# Reading CDR2 and CDR3 substitutions in a nanobody against a Mannheimia DUF5374 domain-containing protein

The target is the DUF5374 domain-containing protein from Mannheimia.

Target sequence: MLGNLGANRHLLLGTIQAVMILENQLALKLAGLDCESSITQNQIRYQIQCPGNRLTIRFPLGKIELNND

Starting nanobody: QVQLQESGGGLVQAGESLRLSCAASGGTSSIKIMGWFRQAPGKEREFVASILSKPTIIYAMDFVKGRFTISRDNSKNTLYLQMNSLKPEDTAVYYCAAKLSSAITNDPELFDYWGQGTQVTVSS

The two are predicted to dock like this:
Amino acid sequence: MLGNLGANRHLLLGTIQAVMILENQLALKLAGLDCESSITQNQIRYQIQCPGNRLTIRFPLGKIELNND
Amino acid sequence: QVQLQESGGGLVQAGESLRLSCAASGGTSSIKIMGWFRQAPGKEREFVASILSKPTIIYAMDFVKGRFTISRDNSKNTLYLQMNSLKPEDTAVYYCAAKLSSAITNDPELFDYWGQGTQVTVSS
């Protein structure tokens, strides 16, 4: 039971971090700077791709993708 | 008052496809995020995917391995879930949910409105 609660909170924290990373990488892109290709935070590796009008963050729990098209 | 109605569920064989629909009505201009959850027998409700409109941001869980695609037709206020290569472990009641704020989450307690669910059964 506690393991399921802990896993659910880990899933939520991983998602919160992904959204924060998305916001930060979007800000770099809008400033004309290169975005990072990967970031490790709290032992979670986030892989980032930001070609054109697209910004994608992949992590073990899932994928968040912004499309400006 | 937002109302959500799912459709498109049913009994299918493994490997087949289904498309779920969720029609939203009432107060729909206030909806920021729509998403799909599922609940298999004896399990807790599980986030599948969501879509934020303006800007378009799609969040999808890894367990579907790209087999499910979420989309939304804003002109019809209808959310879709295209489910391909279905497996018996996809058997569940699928719920449509809507959120009035734009904060992306996988927590079912943070979604404001829910449909009644549509049953998807995948036989082997």
């Amino acid at each position: 039971m506690l393991g399921n609660l802990g896993a659910n909170r880990h899933l939520l924290l991983g998602t919160i971090q992904a959204v924060m990373i998305l916001e930060n990488q979007l800000a770099l892109k809008l400033a004309g700077l290169d975005c990072e290709s990967s970031i490790t935070q709290n032992q979670i590796r986030y892989q980032i791709q930001c070609p054109g009008n697209r910004l994608t963050i992949r992590f073990p729990l899932g994928k968040i993708e912004l499309n400006n098209d | 008052q937002v109302q959500l109605q799912e459709s498109g569920g049913g009994l299918v064989q493994a490997g087949e496809s289904l498309r779920l629909s969720c029609a939203a009505s009432g107060g729909t201009s206030s909806i920021k995020i729509m998403g799909w959850f599922r609940q298999a027998p004896g399990k807790e409700r599980e986030f599948v995917a969501s879509i934020l409109s303006k800007p378009t941001i799609i969040y999808a869980m890894d367990f579907v391995k790209g087999r499910f695609t979420i989309s939304r037709d804003n002109s019809k206020n209808t959310l879709y879930l295209q489910m391909n290569s279905l497996k018996p472990e996809d058997t569940a009641v699928y719920y449509c949910a809507a959120k009035l704020s734009s904060a992306i989450t996988n927590d079912p307690e943070l979604f404001d409105y829910w449909g009644q669910g549509t049953q998807v059964t995948v036989s082997s």

Everything below is computed, the structures as well as the verdicts on binding; nothing has been measured in an assay. Binder residues are numbered sequentially along the chain shown, not by an antibody scheme.

## 1. T56Q and I57V

The starting nanobody is the first reference. Both substitutions sit in CDR2. T56 makes a backbone-to-backbone hydrogen bond with target N67, and I57 packs its side chain against target L22 and L66.

This variant is predicted to bind far more weakly, so the reference stays. The model offers no binding arrangement it trusts, which leaves no new contacts to read. The old contacts don't explain the size of the drop: valine is still nonpolar, and the bond at 56 doesn't use the side chain.

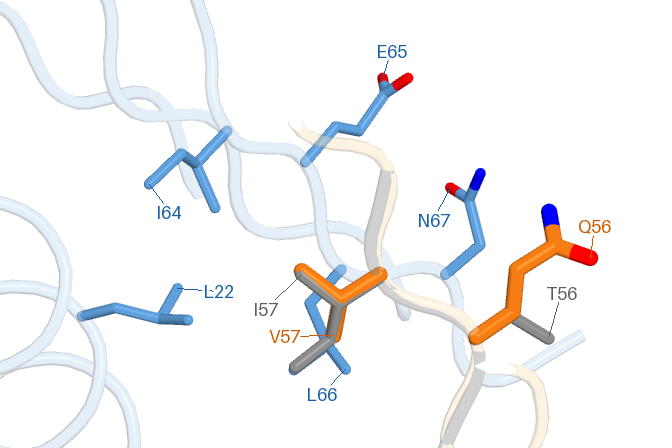
T56Q and I57V laid onto the reference's pose, with old side chains gray, new ones orange, and target residues including L22, L66 and N67 blue. In every panel, a dashed line is a polar contact in that particular model; only those that persist from model to model count as bonds in the text.

## 2. I57V, I58T, Y59I and N106Q

Three neighbors in CDR2 change along with one CDR3 residue. I57 packs on target L22 and L66, while I58 pairs backbone to backbone with target E65. Y59 hydrogen-bonds to target T15 and packs on T15, F59 and I64. N106, in CDR3, also hydrogen-bonds to T15.

Weaker binding is predicted, and the reference is unchanged. None of the four new residues has a reliable placement. With so many substitutions at once, the contacts can't show which of them matters.

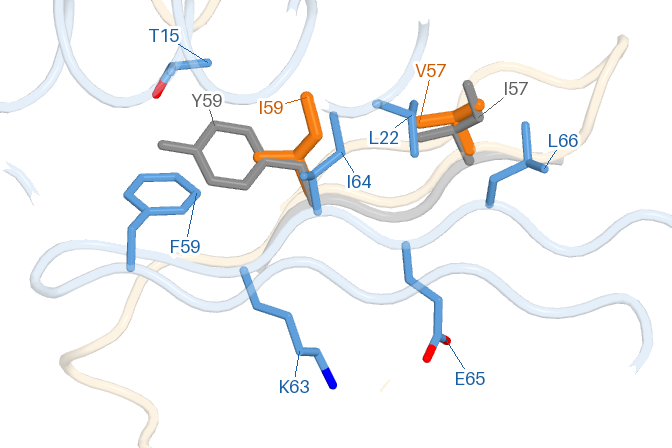
I57V and Y59I near target residues T15, L22, F59, I64 and L66.

## 3. T56I and I57H

The same two positions as in the first variant receive different side chains. In the reference, T56 supplies the backbone hydrogen bond to target N67, and I57 fills the space beside target L22 and L66.

The prediction is again weaker binding, and the reference carries on. The modelled interface can't be relied on here either. A likely reason is polarity: histidine is a poorer partner than isoleucine for two leucines. T56I changes at the same time, though, so the blame can't be assigned.

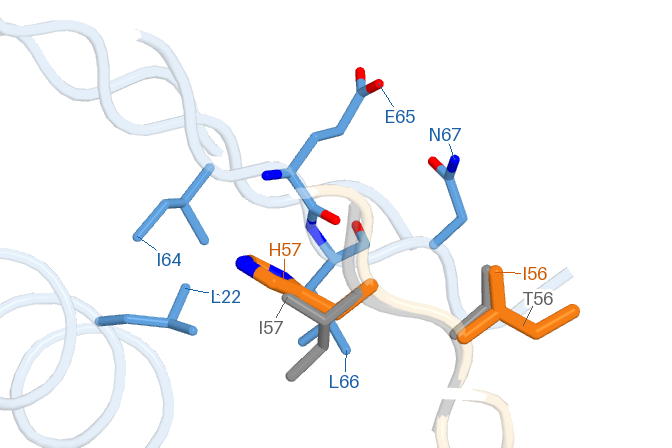
T56I and I57H laid onto the reference's pose, beside target residues L22, L66 and N67.

## 4. I58Q and Y59N

I58 holds a backbone-to-backbone hydrogen bond with target E65. Next to it, Y59 combines a hydrogen bond to target T15 with packing on T15, F59 and I64.

This one is predicted to bind far more weakly than the reference, which is kept. No dependable contacts replace the old ones. Asparagine is small and polar, so it probably can't stand in for the aromatic surface that Y59 lays against F59 and I64. I58Q may contribute too.

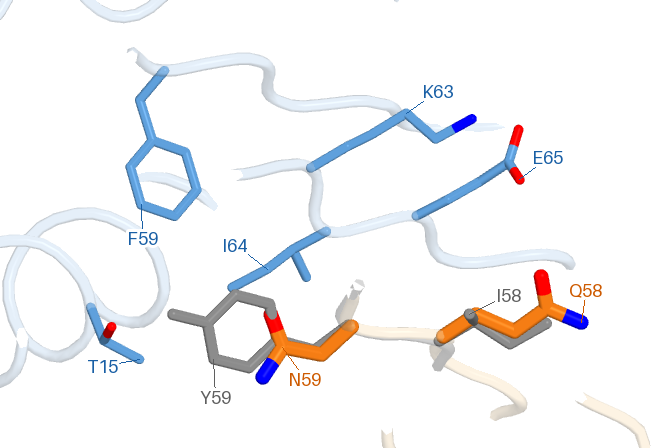
I58Q and Y59N laid onto the reference's pose, near target residues T15, F59, I64 and E65.

## 5. I58L and Y59S

The same pair changes again, this time with a nonpolar residue at 58. The contacts at stake are the backbone bond from I58 to target E65 and the tyrosine's contacts with target T15, F59 and I64.

Predicted binding falls a long way, and the reference remains in place. The model doesn't settle on a trustworthy pose. Serine keeps a hydroxyl but has almost no nonpolar surface, which plausibly leaves F59 and I64 poorly covered. The effect of I58L can't be separated from that.

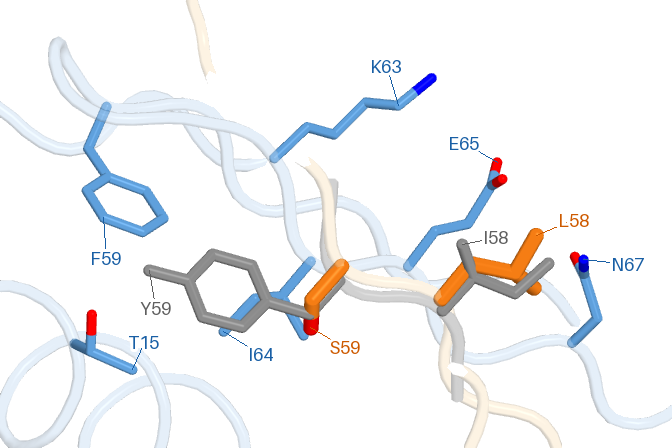
I58L and Y59S laid onto the reference's pose, near target residues T15, F59, I64 and E65.

## 6. Y59N and N106H

These substitutions reach both loops that touch target T15. Y59 hydrogen-bonds to it from CDR2 while also packing on target F59 and I64, and N106 hydrogen-bonds to it from CDR3.

The variant is predicted to bind far more weakly, so the reference doesn't move. Neither new side chain can be placed with confidence. The likely problem at 59 is the one seen with the earlier asparagine, a small polar group where a large aromatic one was. N106H remains a possible second cause.

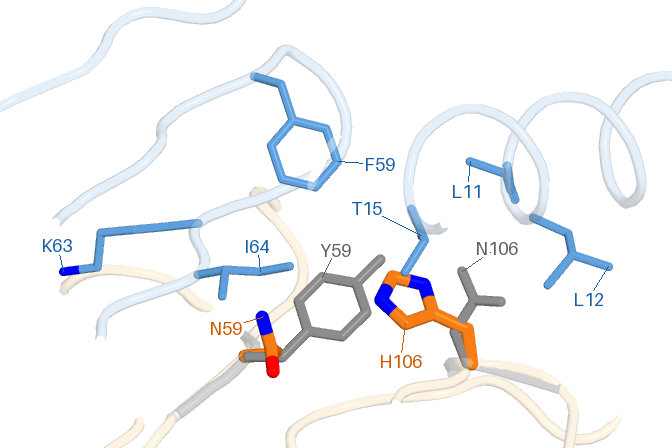
Y59N and N106H laid onto the reference's pose, near target residues L11, T15, F59 and I64.

## 7. I57F and Y59F

Here both CDR2 positions become phenylalanine. I57 packs on target L22 and L66. Y59 packs on target T15, F59 and I64 and hydrogen-bonds to T15 as well.

Compared with the reference, far weaker binding is predicted, and the reference stands. There is no reliable interface to inspect. Phenylalanine is bulkier than isoleucine, so crowding at 57 is one possible reason. Y59F also removes a hydroxyl, and the pair doesn't show which change counts for more.

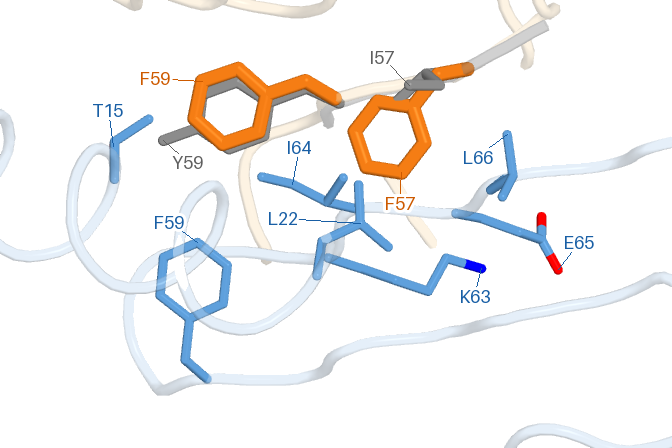
I57F and Y59F laid onto the reference's pose, near target residues T15, L22, F59, I64 and L66.

## 8. Y59K and N106S

Lysine replaces the tyrosine that packs on target T15, F59 and I64 and hydrogen-bonds to T15. Serine replaces N106, the CDR3 residue that also hydrogen-bonds to T15.

The predicted loss is large, and the reference is retained. The contacts of K59 and S106 can't be read with any confidence. Lysine's positive charge is probably a poor match for the nonpolar surface of F59 and I64, although this variant alone doesn't rule out a cost from serine.

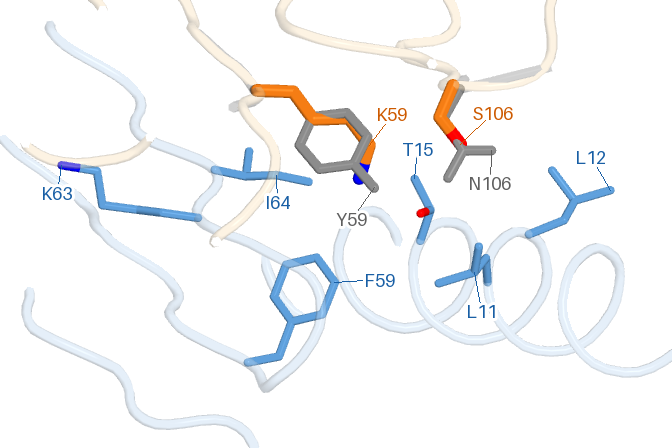
Y59K and N106S laid onto the reference's pose, near target residues L11, T15, F59 and I64.

## 9. Y59M and T105I

Y59 is substituted again, now with a flexible nonpolar residue, giving up its hydrogen bond to target T15 and its aromatic packing on T15, F59 and I64. T105, in CDR3, makes only slight contact with target T15.

Far weaker binding is the prediction, leaving the reference as it was. The model can't commit to a pose. Both new residues are nonpolar, as is much of the nearby target surface, so the contacts don't explain a drop this large.

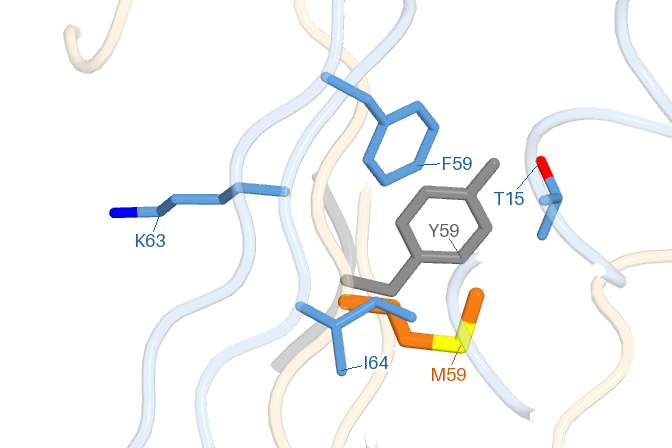
Y59M near target residues T15, F59, K63 and I64.

## 10. T56L and N106Y

One substitution falls in each loop. T56 contributes its backbone hydrogen bond to target N67, and N106 hydrogen-bonds to target T15.

The outcome is a large predicted loss of binding, and the reference holds. No new contact is firm enough to describe. Tyrosine is much larger than asparagine and may crowd the CDR3 side of the interface, but T56L could equally be involved.

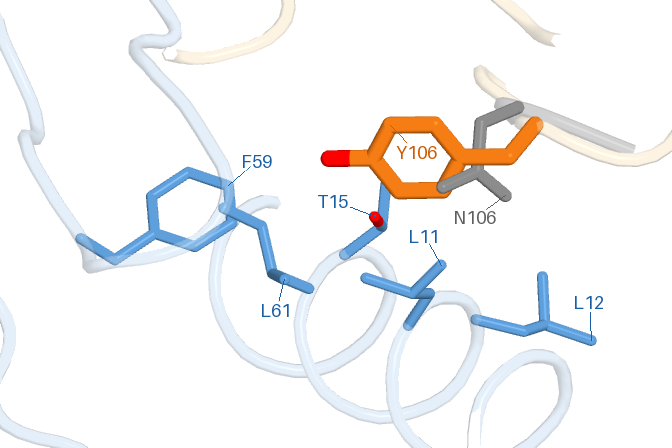
N106Y laid onto the reference's pose, near target residues L11, L12, T15 and F59.

## 11. Y59L and N106S

Both residues that hydrogen-bond to target T15 are replaced. Y59 gives up its packing on target F59 and I64 as well, and N106 becomes the serine already seen in variant 8.

This variant is predicted to bind more tightly, and it becomes the new reference. L59 packs on T15, and S106 packs on target L11. Elsewhere, I57 gains packing on I64, M61 on L11, and D62 on L61. The added packing may outweigh the two lost hydrogen bonds. Variant 8 differs only in having lysine at 59, so beside S106, leucine is clearly favored over lysine.

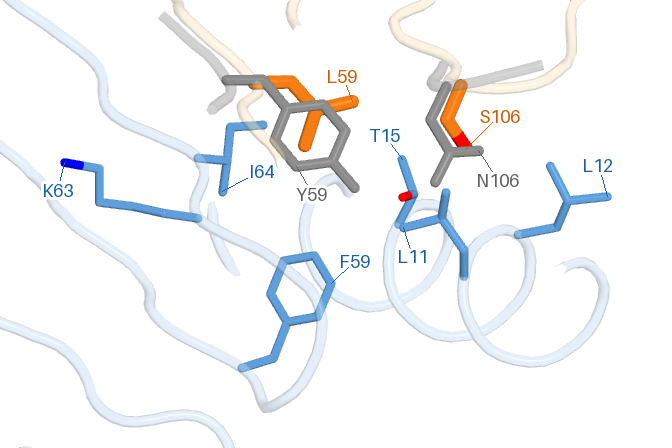
Y59L and N106S near target residues L11, T15, F59 and I64.

## 12. I57M, I58V, T105S and S106T

All four changes are modest in chemistry. In the new reference, I57 packs on target L22, I64 and L66, and I58 keeps its backbone bond to target E65. T105 grazes target T15, and S106 packs on target L11.

The variant is nevertheless predicted to bind far more weakly, so the reference from variant 11 stays. The model finds no convincing pose. The contacts don't explain why such similar side chains cost so much together, and none can be singled out.

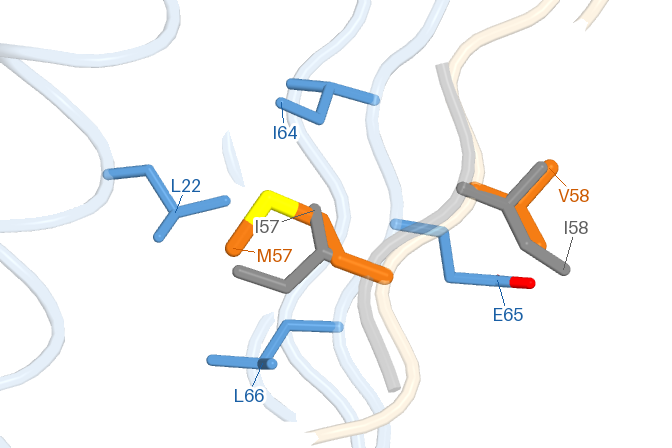
I57M and I58V near target residues L22, I64, E65 and L66.

## 13. I57F, L59P, T105R and S106R

I57 packs on target L22, I64 and L66, and L59 packs on target T15. In CDR3, T105 has only a passing contact with T15, while S106 packs on target L11.

Predicted binding is far weaker, and the reference is kept. No new contacts can be trusted. Two adjacent arginines bring bulk and positive charge to a spot beside a leucine, which is a plausible reason. The phenylalanine and proline in CDR2 may do harm as well.

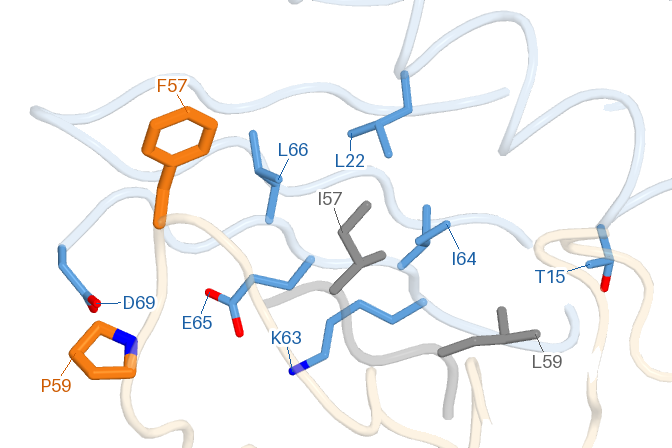
I57F and L59P laid onto the reference's pose, near target residues T15, L22, I64 and L66.

## 14. T56Q and S106P

T56 is still bonded backbone to backbone with target N67, and S106 still packs on target L11. Glutamine returns at 56, without the valine that came with it in the first variant.

Tighter binding is predicted, and this variant takes over as the reference. Q56 keeps the same backbone bond to N67. P106 packs on L11, L12 and T15, a wider contact than serine had. Proline's nonpolar surface probably suits the two leucines better, though the pair doesn't isolate its effect from that of Q56.

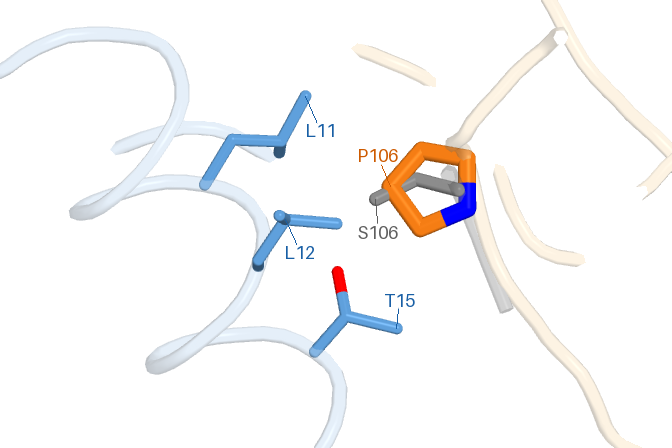
S106P near target residues L11, L12 and T15.

## 15. I57V, L59Y, E109T and L110E

I57 packs on target L22, I64 and L66, and L59 packs on target T15. E109 and L110, farther along CDR3, have no steady contact with the target. L59Y restores the starting residue at that position.

The variant is predicted to bind more tightly and becomes the reference. Y59 again hydrogen-bonds to T15 and packs on T15, F59 and I64. V57 keeps only its packing on L66, and I104 loses a contact with I64. The tyrosine's mix of aromatic surface and hydroxyl may pay for those losses. T109 and E110 still don't touch the target steadily, so their share is unknown.

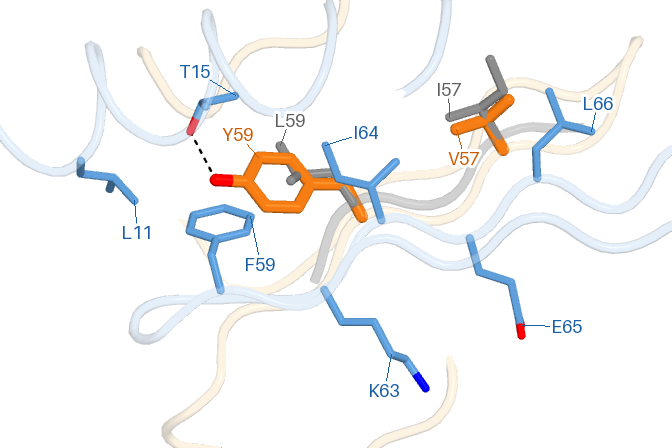
I57V and L59Y near target residues T15, F59, I64 and L66.

## 16. Q56L and I104T

Q56 bonds through its backbone to target N67. I104, in CDR3, packs on target V19.

The prediction is far weaker binding, with no change of reference. The modelled pose is too uncertain to yield contacts. Threonine is more polar than isoleucine and probably a poorer match for V19, but Q56L is an equally open suspect.

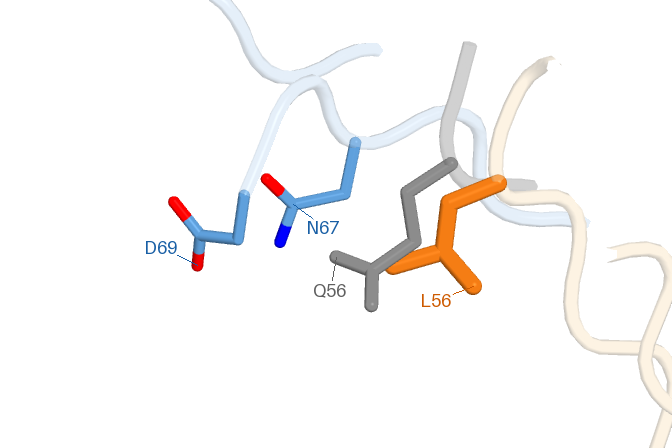
Q56L near target residues N67 and D69.

## 17. I58N, Y59R, T105I and P106N

I58 makes the backbone bond to target E65, and Y59 contacts target T15, F59 and I64. T105 lightly touches target L12 and T15, while P106 packs on L11, L12 and T15. P106N brings back the starting asparagine.

Far weaker binding is predicted, and the reference holds its place. The new side chains have no dependable positions. Arginine at 59 puts a positive charge where an aromatic ring met nonpolar surface, a likely handicap, but three other changes share the result.

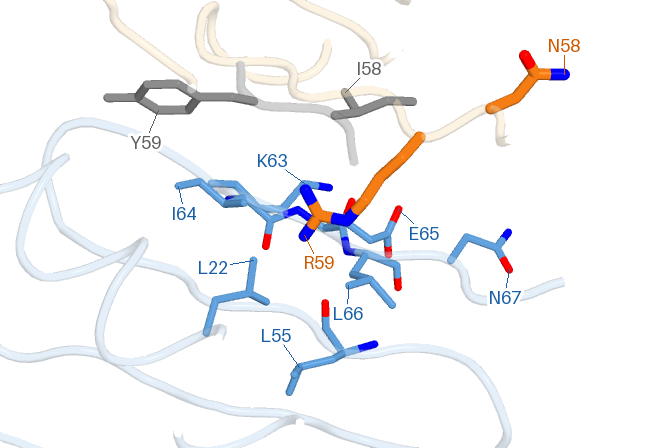
I58N and Y59R laid onto the reference's pose, near target residues K63, I64 and E65.

## 18. I58R and Y59W

I58 is bonded backbone to backbone with target E65. Y59 hydrogen-bonds to target T15 and packs on T15, F59 and I64.

This variant is predicted to bind far more weakly, and the reference is unchanged. Its contacts can't be resolved. Tryptophan stays aromatic but is bulkier than tyrosine, so it may not fit the same space. The arginine at 58 may also be at fault.

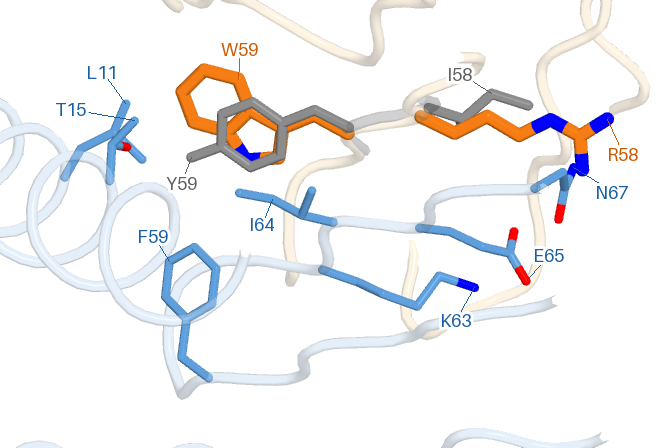
I58R and Y59W near target residues T15, F59, I64 and E65.

## The overall best

The best design is variant 15. It differs from the starting nanobody by T56Q, I57V, N106P, E109T and L110E, and it is predicted to bind far more tightly than that start.

Final nanobody: QVQLQESGGGLVQAGESLRLSCAASGGTSSIKIMGWFRQAPGKEREFVASILSKPQVIYAMDFVKGRFTISRDNSKNTLYLQMNSLKPEDTAVYYCAAKLSSAITPDPTEFDYWGQGTQVTVSS

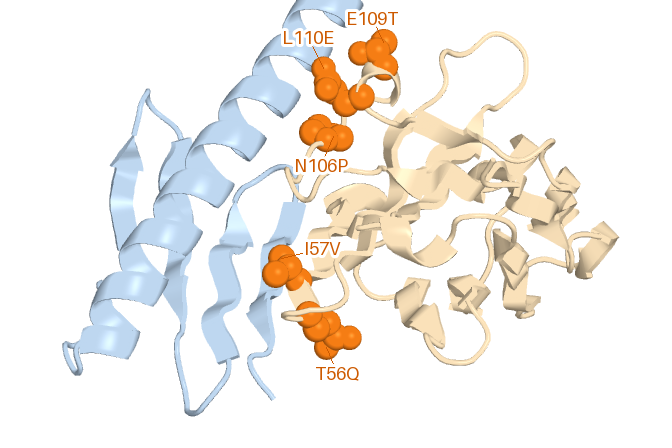
The whole final complex, with the target pale blue, the binder pale orange, and the side chains that differ from the start shown as orange spheres.

## What this target wants from a binder

The predictions favor a CDR2 stretch that runs along the target's strand residues, with CDR3 covering the helix. Binder residues 56, 58, 60 and 62 form backbone hydrogen bonds with target N67, E65, K63 and L61. Threonine and glutamine both keep the bond at 56, while every variant with isoleucine or leucine there does worse. At 58, only isoleucine appears in the successful designs. Six replacements fail, but always alongside other changes, so keeping isoleucine is the cautious choice.

Position 57 favors a mid-sized nonpolar side chain, isoleucine or valine, facing target L66. Histidine, phenylalanine and methionine appear only in weaker variants. Position 59 favors tyrosine, which reaches target T15, F59 and I64. Leucine also works beside S106, but small polar, charged and proline replacements all come with large predicted losses.

In CDR3, position 106 favors a compact residue that can pack on target L11 and L12, and proline makes the broadest contact. Larger or charged residues there do poorly in the combinations tried. I104 is worth keeping against target V19, though its one replacement was not tested alone. T105 has little contact, yet no variant that changes it improves. The roles of T109 and E110 remain open.

Context matters as well. Q56 and V57 together accompany a large predicted loss in the starting nanobody, yet both belong to the best design. A substitution that fails in one background may deserve another try once its neighbors have changed.